Antibody Fv mutants against the DNA/RNA-binding protein Alba

Target, Alba from Nitrososphaerota: MTRPPNIVFIGKKPILTYVNATLTLLANEPTVIIKARGNSITAAVDVSQMIVKRMNAVGYKVSGVRIFSERLESKDGKERNVSTIEVDVSRSQND

Starting Fv, numbered sequentially along each chain: VH: QVQLQESGPGLVKPSETLSLTCTVSGFSVSKHFWHWVRQAPGKGLEWLGVIMPRGLQAYNTPFTSRLTISVDTSKNQFSLKLSSVTAADTAVYYCARLAFRENSHWGQGTLVTVSS VL: EIVLTQSPDFQSVTPKEKVTITCRASQSLGNNLHWYQQKPDQSPKLLIKHASTLLSGIPSRFSGSGSGTDFTLTINSLEAEDAATYYCQQPFIIDTTFGQGTKLEIK

Here is the predicted structure of the unmutated complex.
Amino acid sequence: MTRPPNIVFIGKKPILTYVNATLTLLANEPTVIIKARGNSITAAVDVSQMIVKRMNAVGYKVSGVRIFSERLESKDGKERNVSTIEVDVSRSQND
Amino acid sequence: QVQLQESGPGLVKPSETLSLTCTVSGFSVSKHFWHWVRQAPGKGLEWLGVIMPRGLQAYNTPFTSRLTISVDTSKNQFSLKLSSVTAADTAVYYCARLAFRENSHWGQGTLVTVSS
Amino acid sequence: EIVLTQSPDFQSVTPKEKVTITCRASQSLGNNLHWYQQKPDQSPKLLIKHASTLLSGIPSRFSGSGSGTDFTLTINSLEAEDAATYYCQQPFIIDTTFGQGTKLEIK
């Protein structure tokens, strides 16, 4: 499955690395999806809020949030339920 | 290959607006983040702000009320306006592409003096 | 806001000696710290990106180390042309900051 180019997947790097990645994608994409699983969920919210706080005056906002559970295969070969968040950041359109 | 060049008046009167333009060659202004940085005589580098495609404008906090950065894609330029200047705004002004992963590119800098 | 504090502010150094400049960040940066050299009347020049990666064309006497909050620029055998002011920078797009600078002079 080809990953869409407008997704930032939160991992273990410093949070500002993901802020930069999200801003870089926003330069070319109307909406960027910040995706995180498990213990990284808080960081996805934090990345979105750091961007919105600085860019609200130019119309950037959280435009969607999805929370769900995914059945994913762990390193040991077992499937487990993993909490997942997707946070959409986009610029408000003029209507 | 990417080149930046500042232009604008070198002398500005107090209380007026400082206005500078950066002309970009070898790269589209619409496809990256573009910064203004200044340096008062004998002092360090001070980041002023950034403009990105699709309308991001972020300014260093002390300048939020006085600073506007804009882009003119037809001329491949971006610009700085700093209102209500004082002698404290005397500095060399640089335009720059400050790459996160790539090399950075800077203009040669232009001295702007604020004096009566 | 991330504050970068360099040490020392000024250093007078004999040629061929080793020079160490430090940069301390108020928050963890991982490896996201860049080093610049600025000679009089010139624009800043990027020497090292991401704490330790030398840019093409930069002499191997320059090296960088560190991560998190503490970073070091080292010049192993100082040359006369290395007299300059050195700045650290955290390169995050919307809140980039620079250290106050370290001026190196040749004795």

The structures and binding effects here are model predictions, and experiments might show otherwise.

1. Think of VL phenylalanine 92 to glutamate as a large downgrade to predicted binding. VL Phe92 rests against target Leu16, while the mutant cannot be placed on the target with confidence. A carboxylate is probably a poor partner for that nonpolar side chain. The starting design remains the template.

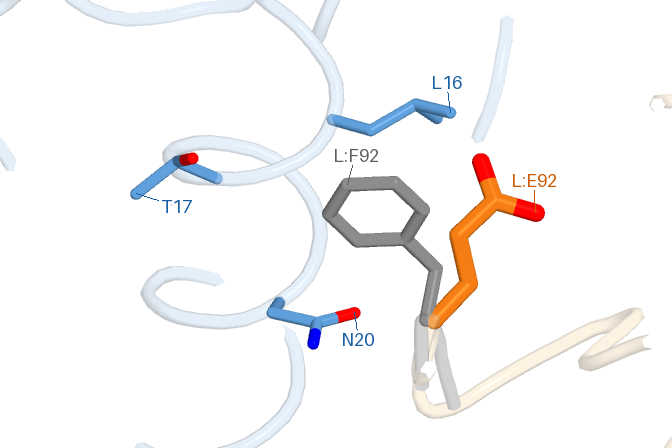
VL phenylalanine 92 (gray) to glutamate (orange), overlaid on the template's pose, with target Leu16, Thr17 and Asn20 in blue. Each close-up shows one of several predicted models, with close polar atoms joined by dashes; some don't hold up in repeat predictions, and the text doesn't count them.

2. The VL glycine 30 to tyrosine mutant is scored; predicted verdict, detrimental. VL Gly30 only grazes target Pro14, whereas tyrosine lies against both Lys13 and Pro14. The added contact does not explain the loss, which may come from giving up glycine's backbone freedom in CDR-L1.

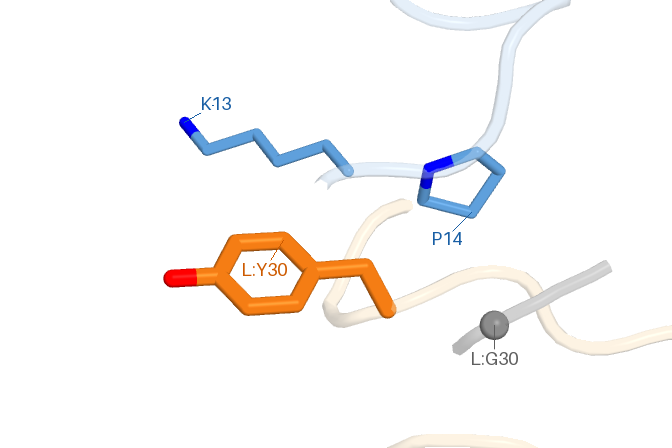
VL glycine 30 to tyrosine, beside target Lys13 and Pro14.

3. Against the target, VH methionine 52 to leucine with VL aspartate 95 to threonine is predicted to perform worse than the template. VH Met52 originally contacts target Leu26 and Ala27, and VL Asp95 forms a salt bridge with target Arg54. No reliable pose emerges for the mutant. Losing the charge pair is a plausible cost, but the two effects cannot be separated.

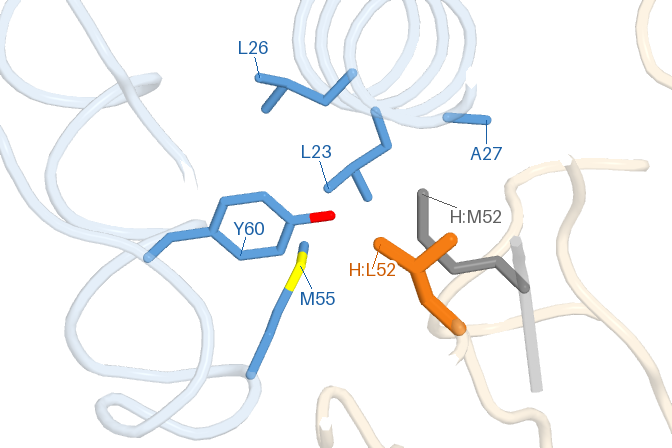
VH methionine 52 to leucine, near target Leu23, Leu26, Ala27, Met55 and Tyr60.

4. Think of VL phenylalanine 92 to isoleucine as an upgrade to modelled binding. This CDR-L3 position keeps its contact with target Leu16, and VH Met52 gains one with target Leu23. A smaller, branched hydrocarbon may fit the target helix more comfortably than a flat ring. This mutant becomes the template.

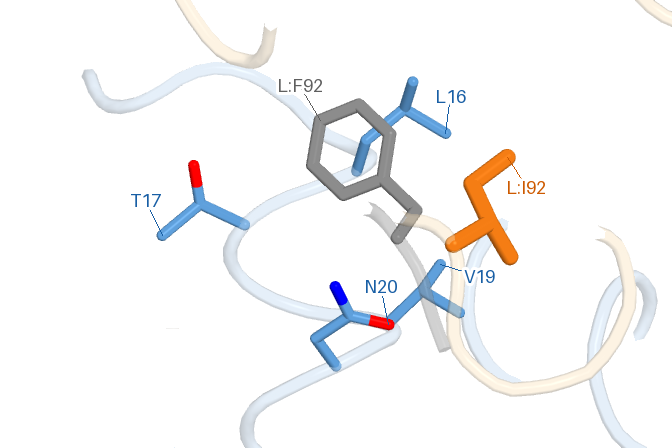
VL phenylalanine 92 to isoleucine, with target Leu16, Thr17, Val19 and Asn20.

5. For VL isoleucine 93 to tyrosine, the computed verdict is strongly detrimental. VL Ile93 sits against target Asn20 and Leu23 and makes a backbone hydrogen bond to Asn20. The mutant's placement is uncertain. The large ring may not fit where the loop runs so close to the helix.

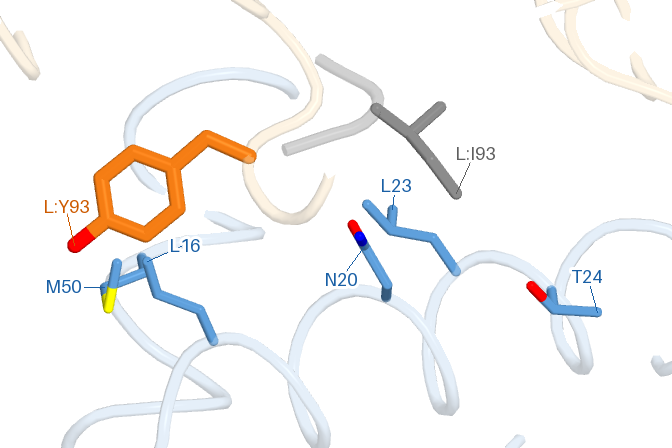
VL isoleucine 93 to tyrosine, overlaid on the template's pose near target Asn20, Leu23 and Thr24.

6. The VL isoleucine 92 to arginine mutant is predicted to perform far worse than the template. The Fv shifts to another pose, where arginine leaves target Leu16 and only brushes Asn20 and Thr24. Both charges have now fared badly here, suggesting that Leu16 needs a nonpolar neighbour.

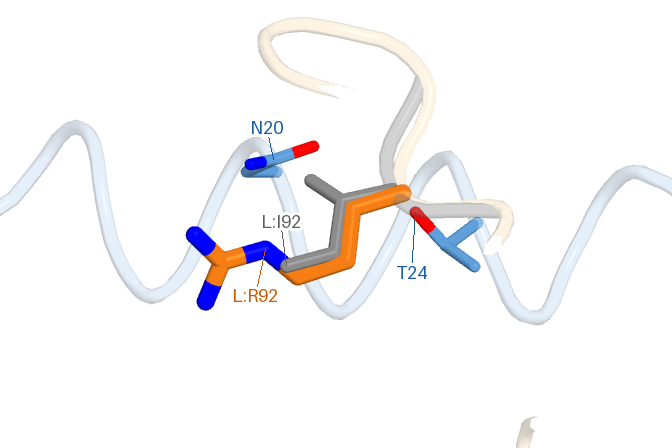
VL isoleucine 92 to arginine, with the template overlaid on the mutant's pose, near target Asn20 and Thr24.

7. Read VH leucine 56 to tyrosine as a downgrade to predicted binding. VH Leu56, in CDR-H2, contacts target Met55, Val58 and Tyr60. Tyrosine keeps the last two and adds packing and a hydrogen bond with target Arg91, but leaves Met55, while VH Met52 loses target Leu23. The new polar bond apparently does not repay the lost nonpolar packing.

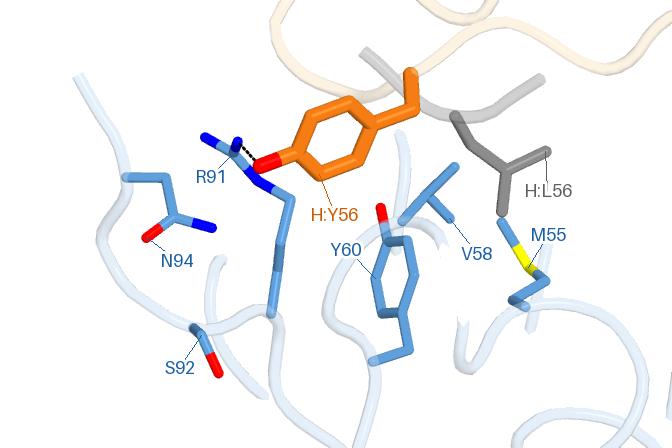
VH leucine 56 to tyrosine, among target Met55, Val58, Tyr60 and Arg91.

8. The VH arginine 101 to asparagine mutant is scored; predicted verdict, inconsequential. VH Arg101, in CDR-H3, lies near the similarly charged target Lys13, while asparagine has no lasting target contact. VH Met52 again loses target Leu23. Any relief from repulsion seems small or offset, and the template is unchanged.

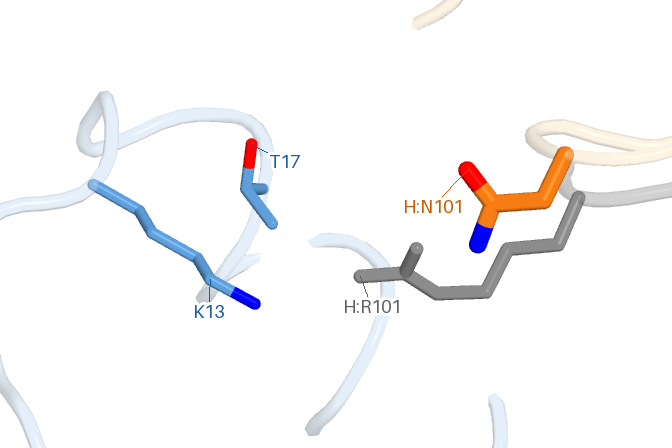
VH arginine 101 to asparagine, near target Lys13 and Thr17.

9. Against the target, VL aspartate 95 to phenylalanine is expected to do worse than the template. The ring still lies against target Arg54 but cannot replace aspartate's salt bridge, and VH Met52 loses target Leu23. That second loss also occurs in the neutral mutant 8, so the missing charge is the likelier cause.

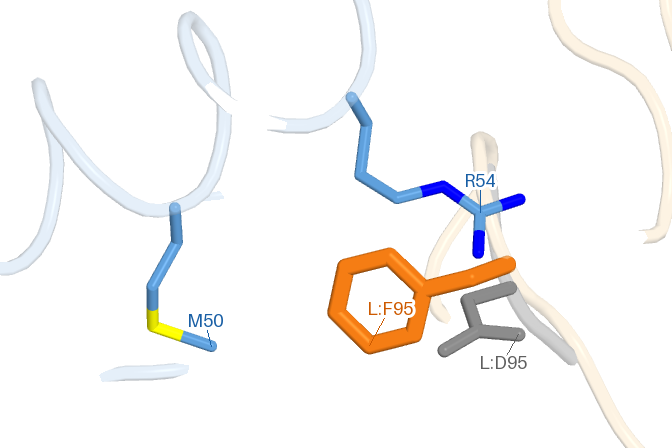
VL aspartate 95 to phenylalanine, with target Met50 and Arg54.

10. Think of VH proline 53 to phenylalanine as a downgrade to computed binding. VH Pro53 fits against target Ala27, whereas phenylalanine finds no consistent partner. Proline's compact, rigid ring probably both shapes CDR-H2 and suits a close approach to the small alanine.

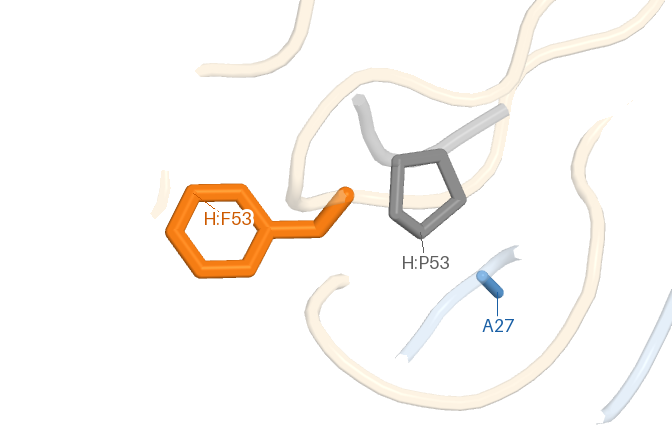
VH proline 53 to phenylalanine, beside target Ala27.

11. VH lysine 31 to isoleucine and VH tyrosine 59 to glutamate are scored together; predicted verdict, strongly detrimental. The pose changes. VH Lys31 has no stable contact, and isoleucine merely skims target Asn56. VH Tyr59 makes a backbone hydrogen bond to target Arg54, while glutamate holds no contact. Position 59 is the more obvious suspect, though neither substitution is tested alone.

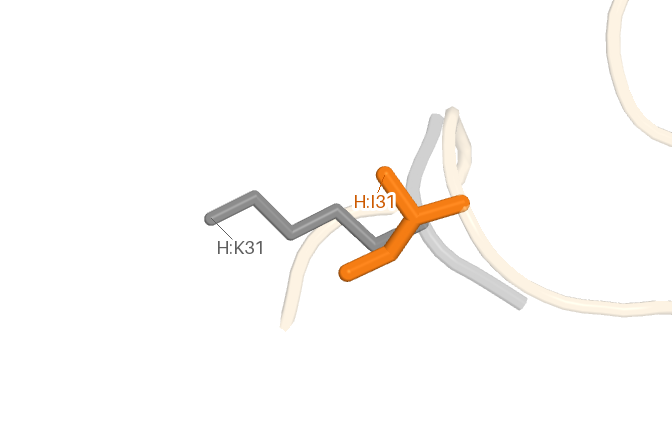
VH lysine 31 to isoleucine, with the template overlaid on the mutant's pose and no target residue near enough to draw.

12. Against the target, VH leucine 56 to methionine is predicted to perform better than the template. Methionine retains target Met55 and Tyr60 and also reaches Leu26 and Ala27. The contact with target Val58 passes to VH Gln57, and VH Met52 loses target Leu23. A flexible, unbranched side chain seems able to span this nonpolar patch in a way leucine and tyrosine cannot. This mutant becomes the template.

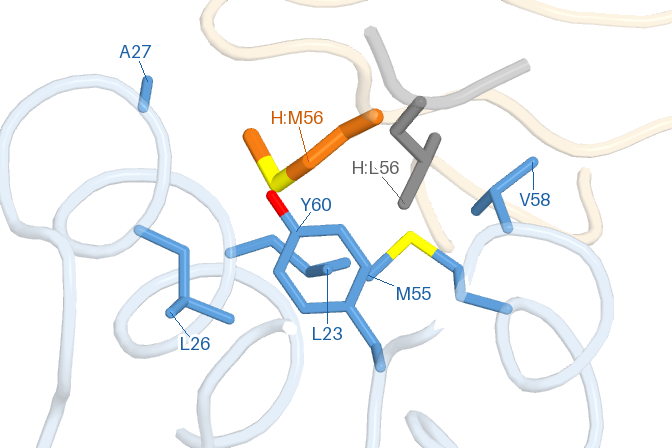
VH leucine 56 to methionine, among target Leu26, Ala27, Met55, Val58 and Tyr60.

13. Take VL isoleucine 93 to asparagine as a large downgrade to predicted binding. The template grips target Asn20 and Leu23 here, but the mutant has no dependable pose. Asparagine is close to isoleucine in size, so alongside the tyrosine result this suggests that both nonpolar character and shape matter.

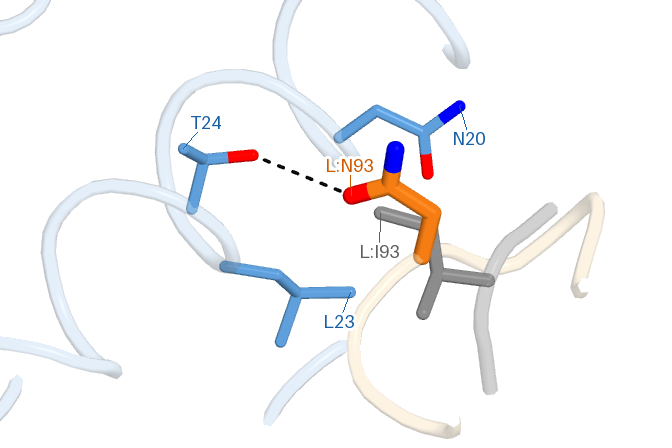
VL isoleucine 93 to asparagine, with target Asn20, Leu23 and Thr24.

14. For VL glycine 30 to alanine with VL isoleucine 94 to methionine, the computed verdict is strongly detrimental. Alanine firms up glycine's faint contact with target Pro14. VL Met94 keeps target Leu23, Ile51 and Arg54, including the backbone hydrogen bond to Arg54, and trades Met55 for Met50. These modest changes do not explain so large a loss.

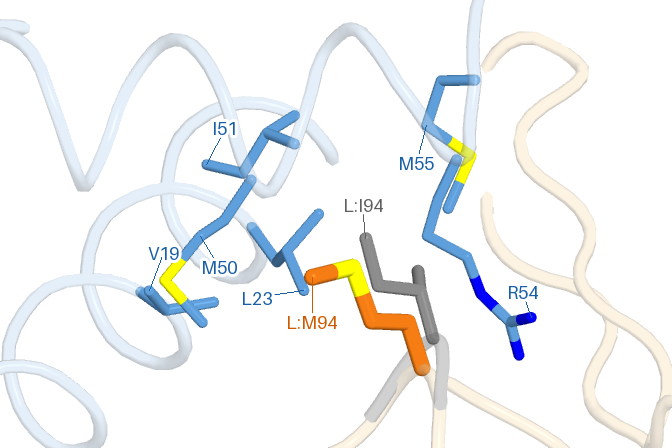
VL isoleucine 94 to methionine, among target Leu23, Met50, Ile51, Arg54 and Met55.

15. On its own, VL glycine 30 to alanine is predicted to perform far worse than the template. Alanine again meets target Pro14 more fully than glycine does. Since small and large replacements both hurt, the loop may need a backbone conformation that favors glycine. This substitution could account for mutant 14, leaving the effect of VL Met94 unresolved.

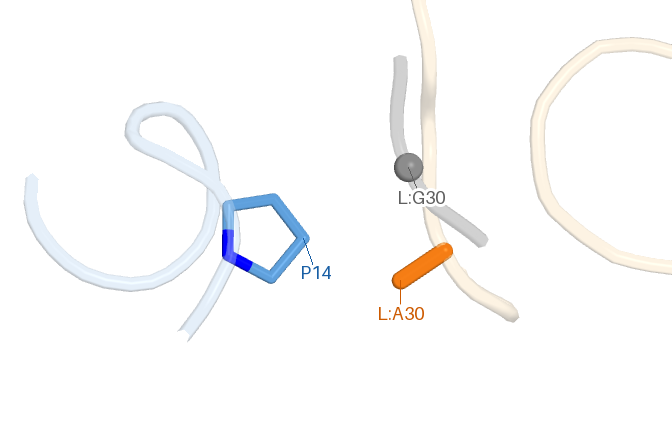
VL glycine 30 to alanine, beside target Pro14.

16. Think of VH phenylalanine 33 to aspartate as a large downgrade to modelled binding. VH Phe33, in CDR-H1, covers target Thr24 and Ala27. Aspartate instead forms a salt bridge with target Arg54 in a different pose. That charge pair apparently cannot make up for losing the ring's packing and the original arrangement.

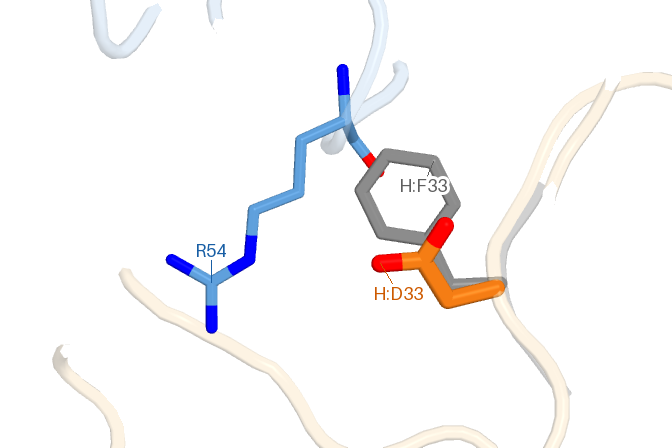
VH phenylalanine 33 to aspartate, with the template overlaid on the mutant's pose, near target Arg54.

17. VH phenylalanine 100 to leucine and VL asparagine 31 to histidine are scored together; predicted verdict, beneficial. VH Phe100 presses on target Asn20, while leucine only grazes Asn20 and Thr24. VL Asn31 lightly touches target Pro14, and histidine has no persistent contact. VL Ile94 also loses target Met55. These thinner contacts do not explain the gain, and neither substitution can be credited alone. Both enter the template.

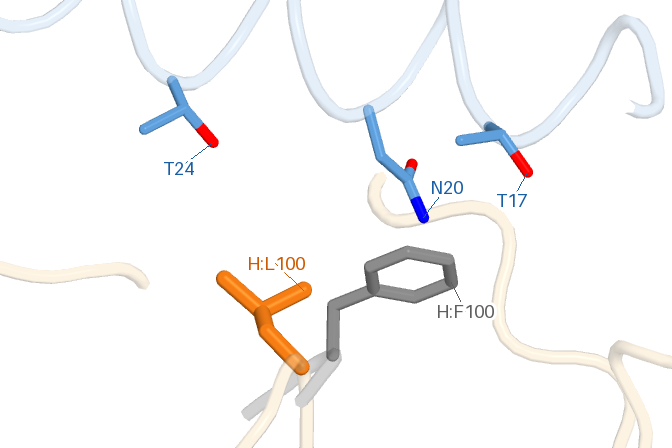
VH phenylalanine 100 to leucine, near target Thr17, Asn20 and Thr24.

18. Against the target, VL leucine 29 to glutamate with VL proline 91 to methionine is predicted to perform far worse than the template. VL Leu29 contacts target Leu16, and VL Pro91 makes a backbone hydrogen bond to target Asn20. The mutant cannot be positioned reliably. A charge beside Leu16, a looser CDR-L3, or both could be responsible.

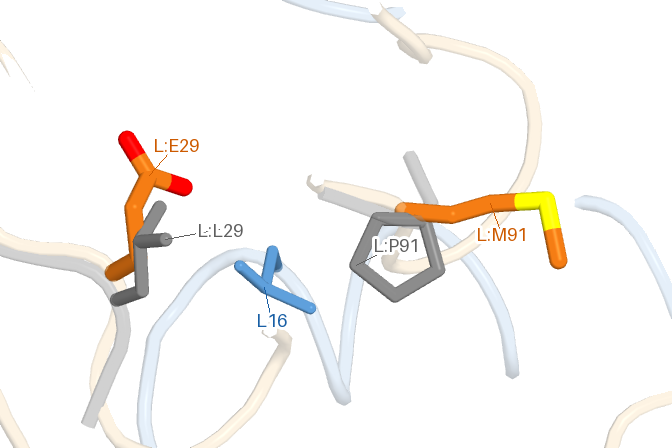
VL leucine 29 to glutamate and VL proline 91 to methionine, overlaid on the template's pose near target Leu16.

The best design is mutant 17, predicted to bind far better than the start. It carries VH leucine 56 to methionine, VH phenylalanine 100 to leucine, VL asparagine 31 to histidine and VL phenylalanine 92 to isoleucine.

Final Fv: VH: QVQLQESGPGLVKPSETLSLTCTVSGFSVSKHFWHWVRQAPGKGLEWLGVIMPRGMQAYNTPFTSRLTISVDTSKNQFSLKLSSVTAADTAVYYCARLALRENSHWGQGTLVTVSS VL: EIVLTQSPDFQSVTPKEKVTITCRASQSLGHNLHWYQQKPDQSPKLLIKHASTLLSGIPSRFSGSGSGTDFTLTINSLEAEDAATYYCQQPIIIDTTFGQGTKLEIK

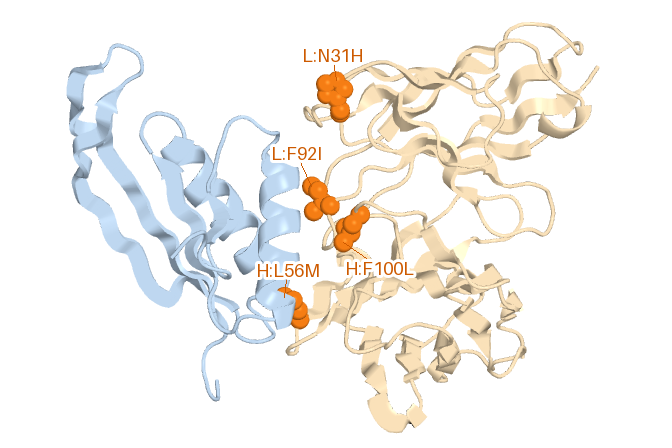
The final complex, with the target pale blue, the Fv pale orange and the side chains that differ from the start as orange spheres.

Against Alba, the predictions favor well-fitted nonpolar side chains along the target's helices, supported by backbone hydrogen bonds to its Asn20 and Arg54. CDR-L3 carries much of this interface. VL Ile92 joins VL Leu29 against target Leu16, VL Ile93 and Ile94 meet target Leu23, and VL Asp95 supplies a negative charge for target Arg54. In VH, the predictions favor a ring at 33 over target Thr24 and Ala27, a compact proline at 53, and a flexible methionine at 56 reaching from target Leu26 and Ala27 to Met55 and Tyr60. VH Leu100 and VL His31 are supported only as a pair.

The predictions disfavor charge at VL 92, an acid at VH 33, tyrosine or asparagine at VL 93, and the aromatic replacements tried at VH 53, VH 56 and VL 95. They also favor keeping VL Gly30, although it hardly meets the target. An extra contact, hydrogen bond or salt bridge does not by itself improve predicted binding, particularly when it displaces existing nonpolar packing.